# Antibody substitutions against a Micromonospora transthyretin-like protein

The antibody Fv covers a surface of strands, edged by loops and helices, on a transthyretin/hydroxyisourate hydrolase domain-containing protein from Micromonospora. All structures here are models, and all binding effects are predicted from them, not measured.

Target: MTAPTCTFTRVLTKMEGCRYQMIGVRIIDGASGRPVPGVLVRLDGRDDRGWAPLMSGFTVNDGRLPALEELQVRRGAHQLMFDPSSYFAGLGAVAEYREFTVQIQVREIELDLRMAVYLNAAGFAVYGERG

Starting design: VH: QVQLVQSGAEVKKPGASVKVSCKAFGYNFTAFAMHWVRQAPGQGLEWVGWINAADGLTRYAQKFQGRVTMTRDTSISTAYMELSRLRSDDTAVYYCARLLFDVEYDQISWGQGTMVTVSS VL: DIQMTQSPSSVSASVGDRVTIACQASQYSFNLLNWYQQRPGKAPQLLIYAASYLESGVPSRFSGSGSGTDFTLTINSLQPEDFATYYCQQIAGPLVTFGGGTKLEIK

In silico complex, binder last:
């Protein structure tokens, strides 16, 4: 049984017959359990020059980031950076942190990596969700 | 490739409203926010706000709160900016733009601009 | 609101010169800072994203540097097509701010 062969082209077209690992997040208010929209997120990948920017965006009303889910990632180290400051400002709160970074290792293609991110003013928690 | 195509120039009287459209091509419209930026003649760039195309979530610059409304129609991949109670100092070119990077789509892009002239 | 201080507001230079343009942000934001070139009557065009990353198709004489709140665009060996207006732009939280612009003129 041979694995599917993927071919990259110089023209940006959808890769057919291939599935790259995607990274997904959903951001949740730790007190209410409700999704958190409008959180700025940046994804970097590690290369020979250091951390290379791959994408950035704002979470939508369900706390997800569709542009991140559409990005095909390569195996290797990645980091996600989160800025929830506008969320806490909207609550009239001051968090004990401003931004935070989660480093992840993308290992094998064919598994999506999803994370639930819980926010409170005193801290945050990140849990993996396989599936 | 990403392309943003805007509606044509508008001439309005003070007190009127204007609605500018921006049709998007070449990417998944609902995955990204659309920004609006204006430039008065001979002046710099001024951010107006953004709309998340997926669900209509908006953020506006404080200067425009109460006068600007951004909407979108996902069935035709089109974003809209409406500015009300126009004044002569609203005369500007209005751009739609994607302002956040995404390397898969190569994706900071600007529309061609829409001239809005407000004259008495 | 975020404030961006861009300097100088104008600079006069000759073909072949090296020019440096600075932007200072009022707050830190993941180095989400872009540099644009704008020619008269045209939409802005991206040169640099994420402070230091060159957009595809932009000549290597353009470079961006800096981190935190202090950022620089450098143009090495100016060419005739480089005489234009340049803007920095930051994204911090849900807000976007442009610098005031730098007009680069031929000497």

Binder residues carry HC (heavy chain) or LC (light chain), and unprefixed residues are the target's. Numbering is sequential along each chain. Each variant is built on and compared with the working design, the best so far.

## LC G93H

Q: LC G93, in CDR-L3, grazes L40, F58, D83 and S85. Does histidine change predicted binding at all?

A: Yes, it weakens it greatly. No reliable pose emerges; perhaps the site has no room for a ring.

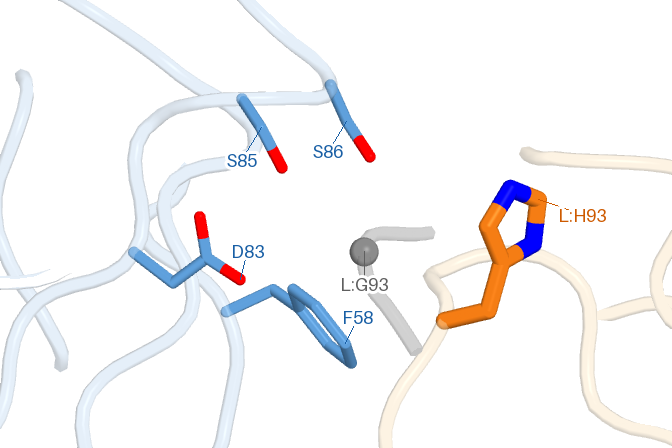
LC G93H near F58, D83, S85 and S86, with the old residue gray, the new one orange and target residues blue. In every panel, a dashed line is a polar contact in that particular model; the text counts only contacts that most of the models share.

## HC L100T and LC A50Q

Q: HC L100 rests on S56 and F58, and LC A50 on P53. Should this variant bind better or worse?

A: Far worse, by prediction, and its placement is uncertain. Either polar replacement may spoil nonpolar packing.

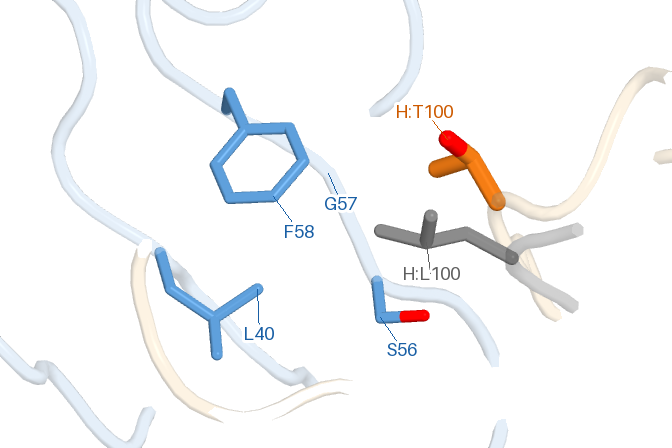
HC L100T, overlaid on the earlier pose, near L40 and S56 to F58.

## HC F101M

Q: HC F101, in CDR-H3, lies against R42 and P53 to S56, with a backbone hydrogen bond to S56. How does methionine fare?

A: It fares far worse in the model. The backbone bond survives and LC L32 reaches R42, but the ring's packing is gone. A flexible chain apparently cannot replace a broad, flat face.

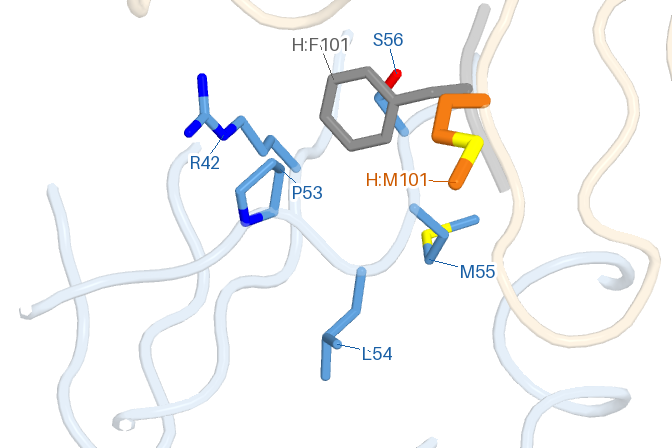
HC F101M beside R42 and P53 to S56.

## HC N52W and HC L57H

Q: In CDR-H2, HC N52 hydrogen-bonds to the T59 backbone and touches V60, while HC L57 meets P37. Tighter or looser binding?

A: Looser, as computed. Tryptophan contacts F58, V60 and L65, histidine meets V60 and N61, and HC D55 loses V60. The two rings may crowd the loop.

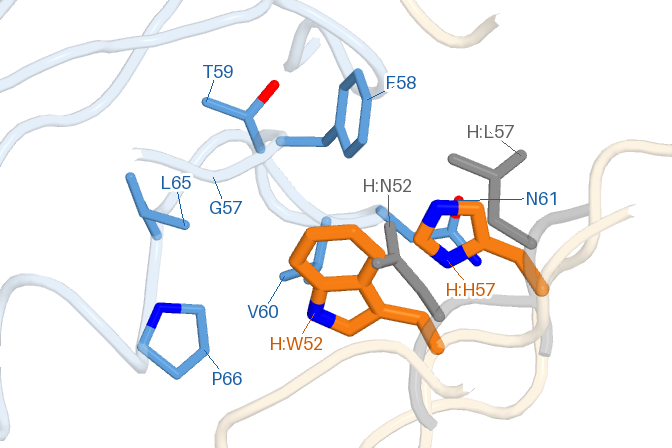
HC N52W and HC L57H near G57 to N61, L65 and P66.

## HC R59L and LC A50Y

Q: HC R59 only brushes G38, and LC A50, in CDR-L2, touches P53. What is the expected impact on binding?

A: Strongly negative. Leucine makes no lasting contact. Tyrosine meets R42 and P53 and hydrogen-bonds to S56, while HC F101 loses R42, P53 and L54, suggesting that the rings compete for one patch.

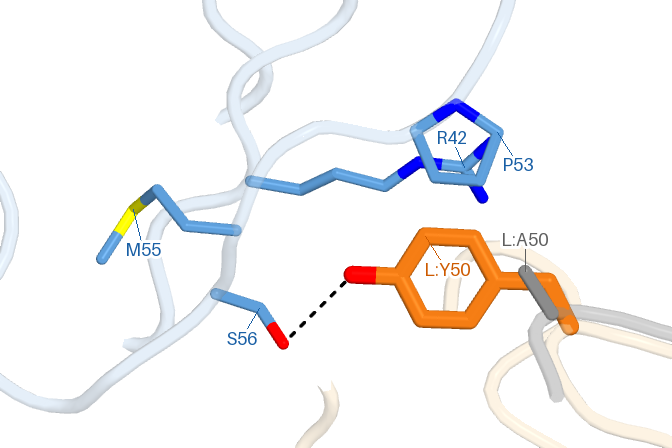
LC A50Y beside R42, P53, M55 and S56.

## LC Y49N

Q: Framework residue LC Y49 leans on P53. True or false: asparagine loosens predicted binding.

A: True, and by a lot. No dependable pose is found, but the small amide probably cannot cover proline as a ring does.

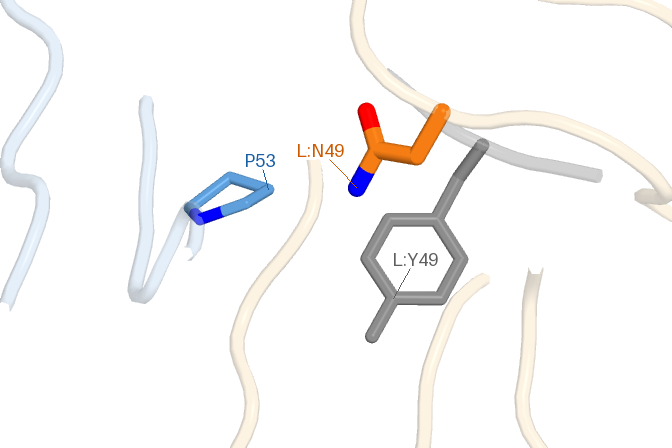
LC Y49N beside P53.

## LC F30W and LC Y53L

Q: LC F30, in CDR-L1, contacts L40, R42, M81 to D83 and E99. LC Y53 touches P53 and hydrogen-bonds to the W51 backbone. Do these substitutions affect binding?

A: Yes, predicted binding falls sharply, leaving the pose unresolved. Tryptophan may be too large, and leucine lacks the bonding hydroxyl; either could be responsible.

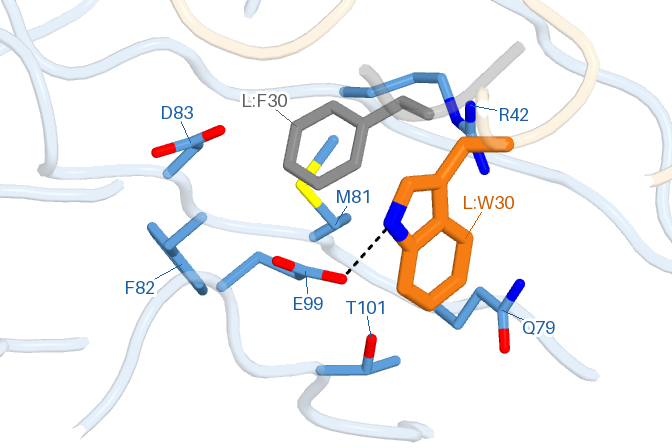
LC F30W near R42, M81 to D83 and E99.

## HC A31I and HC L100A

Q: HC A31, in CDR-H1, sits against P66 and A67, and HC L100 against S56 and F58. Would this variant bind better or worse?

A: Much worse in the prediction, with no trustworthy pose. Isoleucine could crowd the helix, or alanine could leave a gap over F58.

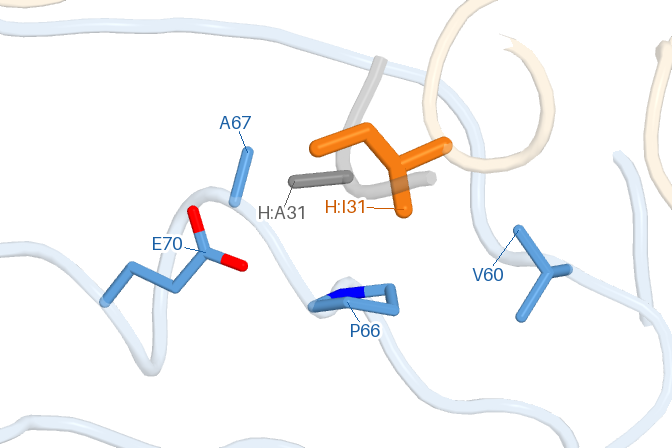
HC A31I near V60, P66, A67 and E70.

## HC D55V and HC F101Y

Q: HC D55 touches V60 and hydrogen-bonds to the side chain and backbone of N61. HC F101 covers R42 and P53 to S56. How does the variant fare?

A: It is predicted to fare far worse and cannot be placed reliably. Valine cannot make aspartate's hydrogen bonds, and tyrosine's hydroxyl may not fit.

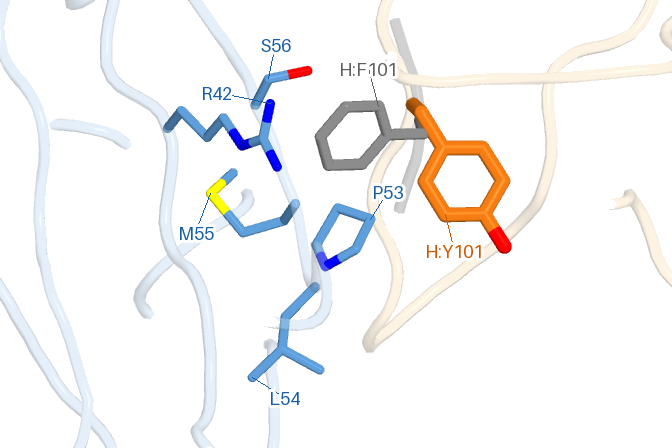
HC F101Y, overlaid on the earlier pose, beside R42 and P53 to S56.

## HC A31N and HC E104D

Q: HC A31 touches P66 and A67, and HC E104, in CDR-H3, touches L71. Tighter or looser after these substitutions?

A: Tighter in the model, so both enter the working design. HC N31 keeps alanine's contacts and hydrogen-bonds to E70. HC D104 settles against F8 and R10, forming a salt bridge with R10 and a hydrogen bond to its backbone. These polar gains plausibly outweigh HC N52 losing V60, though neither substitution is tested alone.

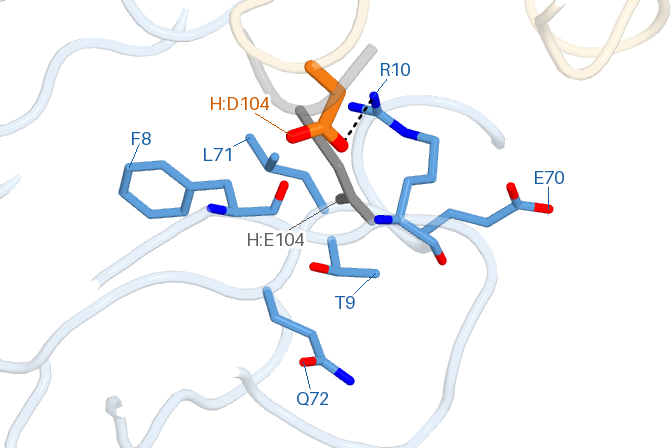
HC E104D near F8 to R10 and E70 to Q72.

## HC N28Y

Q: HC N28, in CDR-H1, hydrogen-bonds to E70. How would you describe tyrosine's predicted impact?

A: Negative. Tyrosine finds no stable contact, so the likely cost is the lost hydrogen bond.

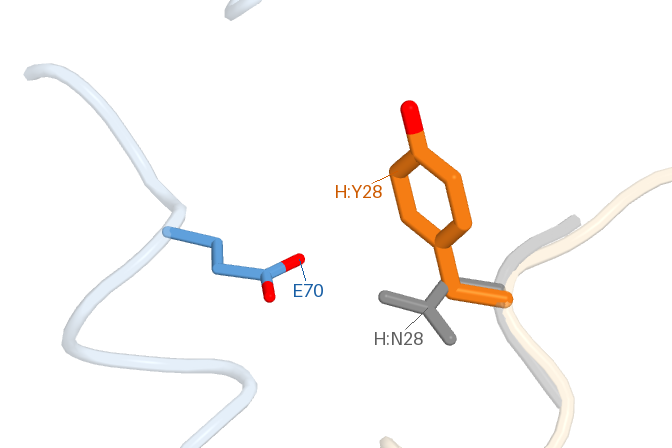
HC N28Y beside E70.

## HC W50R and LC Y53N

Q: HC W50 rests on F58. LC Y53 covers A52 and P53 and bonds to the W51 backbone. True or false: this variant binds less tightly.

A: True, far less tightly by prediction. Its pose is unclear, but losing either aromatic face could undermine the packing.

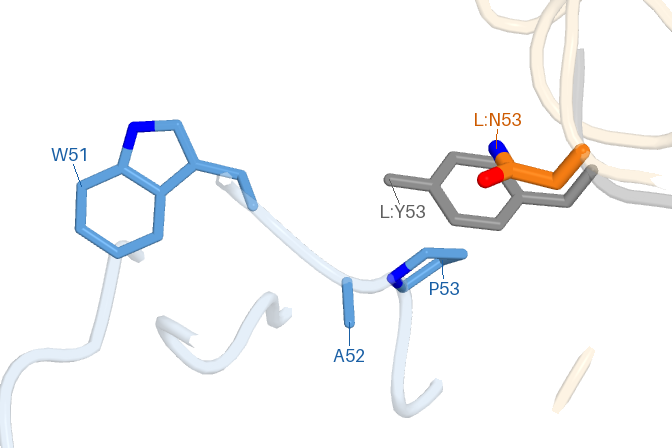
LC Y53N, overlaid on the earlier pose, beside W51, A52 and P53.

## HC N31A and LC F30L

Q: HC N31 touches P66 and A67 and bonds to E70, while LC F30 spans L40, R42, M81 to D83 and E99. Does this pair do anything to binding?

A: Yes, computed binding weakens greatly, without a convincing pose. Alanine cannot bond to E70, and leucine probably covers less surface than phenylalanine.

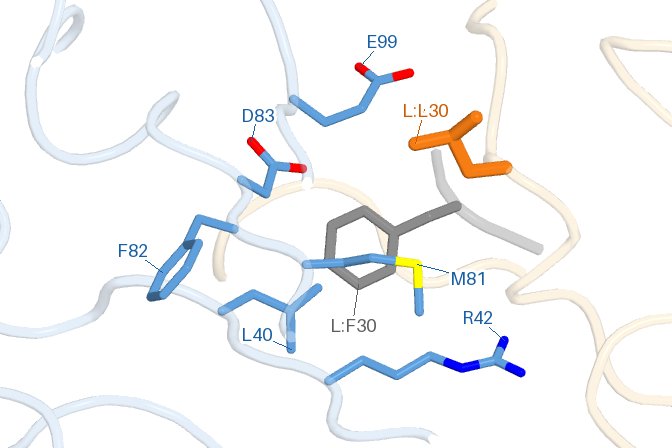
LC F30L, overlaid on the earlier pose, near L40, R42, M81 to D83 and E99.

## HC D102H

Q: HC D102, in CDR-H3, touches M55 and forms a salt bridge with R10. Would the histidine variant bind better or worse?

A: Better, as modelled, and it becomes the working design. Histidine keeps M55, adds A67 and L71, and hydrogen-bonds to the A67 backbone. HC N52 regains V60, and LC I91 regains F58. The broader packing seems to outweigh losing both the salt bridge and the backbone bond between HC F101 and S56.

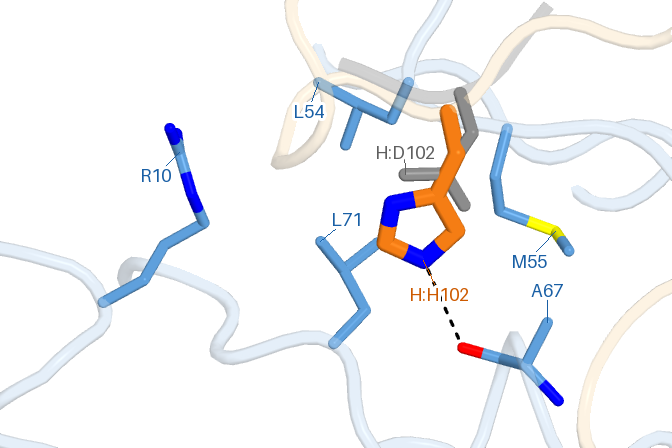
HC D102H near R10, L54, M55, A67 and L71.

## LC Y28E and LC F30R

Q: LC Y28 has a backbone hydrogen bond with R98. LC F30 has one with R42 and lies against R42, M81 to D83 and E99. How does the charged pair fare?

A: Far worse, in the prediction. Glutamate holds no steady contact. Arginine keeps the backbone bond, M81 and E99 and bonds to T101, but sheds the remaining packing. HC F101 also loses R42, and LC I91 loses F58. This patch may prefer a ring to a charge, despite its acidic residues.

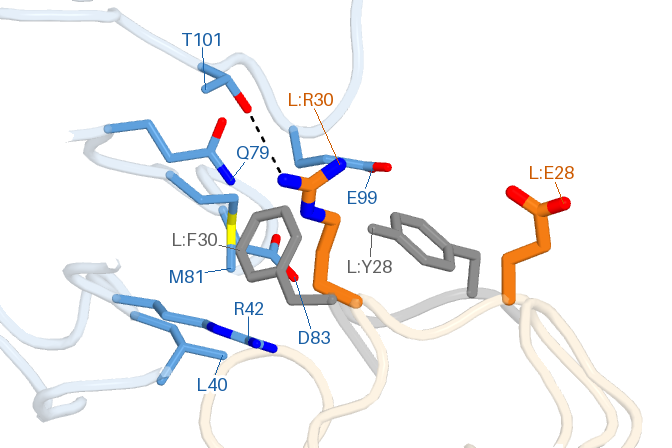
LC F30R and LC Y28E near R42, M81, D83, E99 and T101.

## HC N52I and HC A54Y

Q: HC N52 bonds to the T59 backbone and touches V60, which HC A54 only skims. Tighter or looser binding?

A: Tighter, by prediction, and both are kept. Isoleucine contacts F58 and V60, and tyrosine covers V60 and P66. HC F32 gains E70 and HC L57 gains V60 and N61, while HC N31 loses A67. Together the substitutions probably bury enough nonpolar surface to repay the lost hydrogen bond.

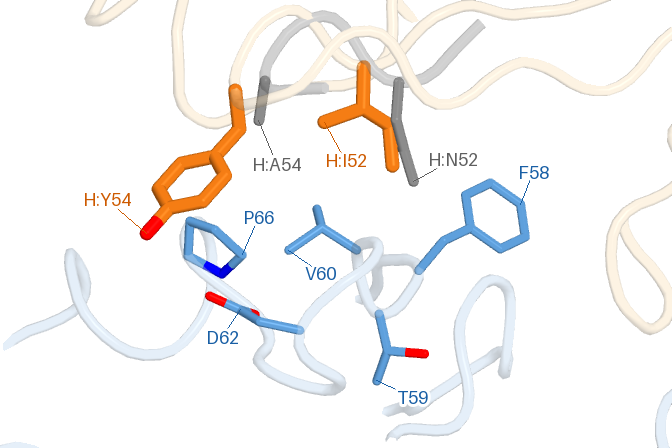
HC N52I and HC A54Y near F58 to V60, D62 and P66.

## What this target wants from a binder

The best design carries HC A31N, HC N52I, HC A54Y, HC D102H and HC E104D. Its interface is confidently modelled, and it is predicted to bind far better than the start.

Final design: VH: QVQLVQSGAEVKKPGASVKVSCKAFGYNFTNFAMHWVRQAPGQGLEWVGWIIAYDGLTRYAQKFQGRVTMTRDTSISTAYMELSRLRSDDTAVYYCARLLFHVDYDQISWGQGTMVTVSS VL: DIQMTQSPSSVSASVGDRVTIACQASQYSFNLLNWYQQRPGKAPQLLIYAASYLESGVPSRFSGSGSGTDFTLTINSLQPEDFATYYCQQIAGPLVTFGGGTKLEIK

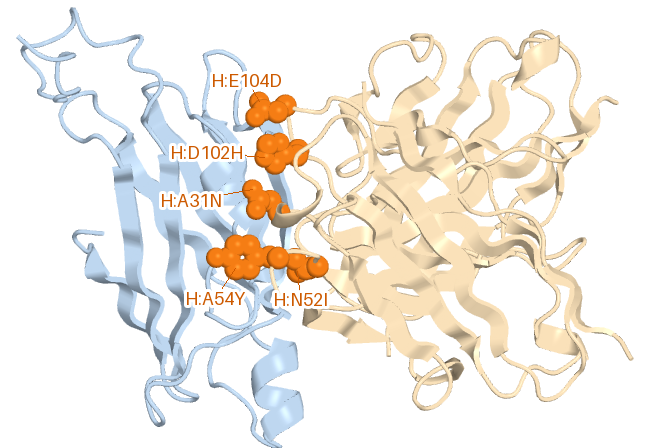
The final complex, with the target pale blue, the binder pale orange and substituted side chains as orange spheres.

The predictions favor aromatic and aliphatic cover over the strands. Single substitutions support phenylalanine at HC 101, tyrosine at LC 49 and glycine at LC 93. Paired substitutions suggest, less firmly, keeping LC F30 over M81 to D83, LC Y53 and a small LC A50 by P53, and HC W50 and HC L100 on F58.

Around that core, they favor isoleucine at HC 52 together with tyrosine at HC 54 over V60, histidine at HC 102 against A67, and asparagines at HC 28 and HC 31 near E70. HC D55 retains its hydrogen bonds to N61. The case for HC D104 is weaker, since its R10 contact is absent from the final model.

They disfavor replacing core rings with smaller or charged side chains, and adding bulk where it may displace a well-packed neighbor.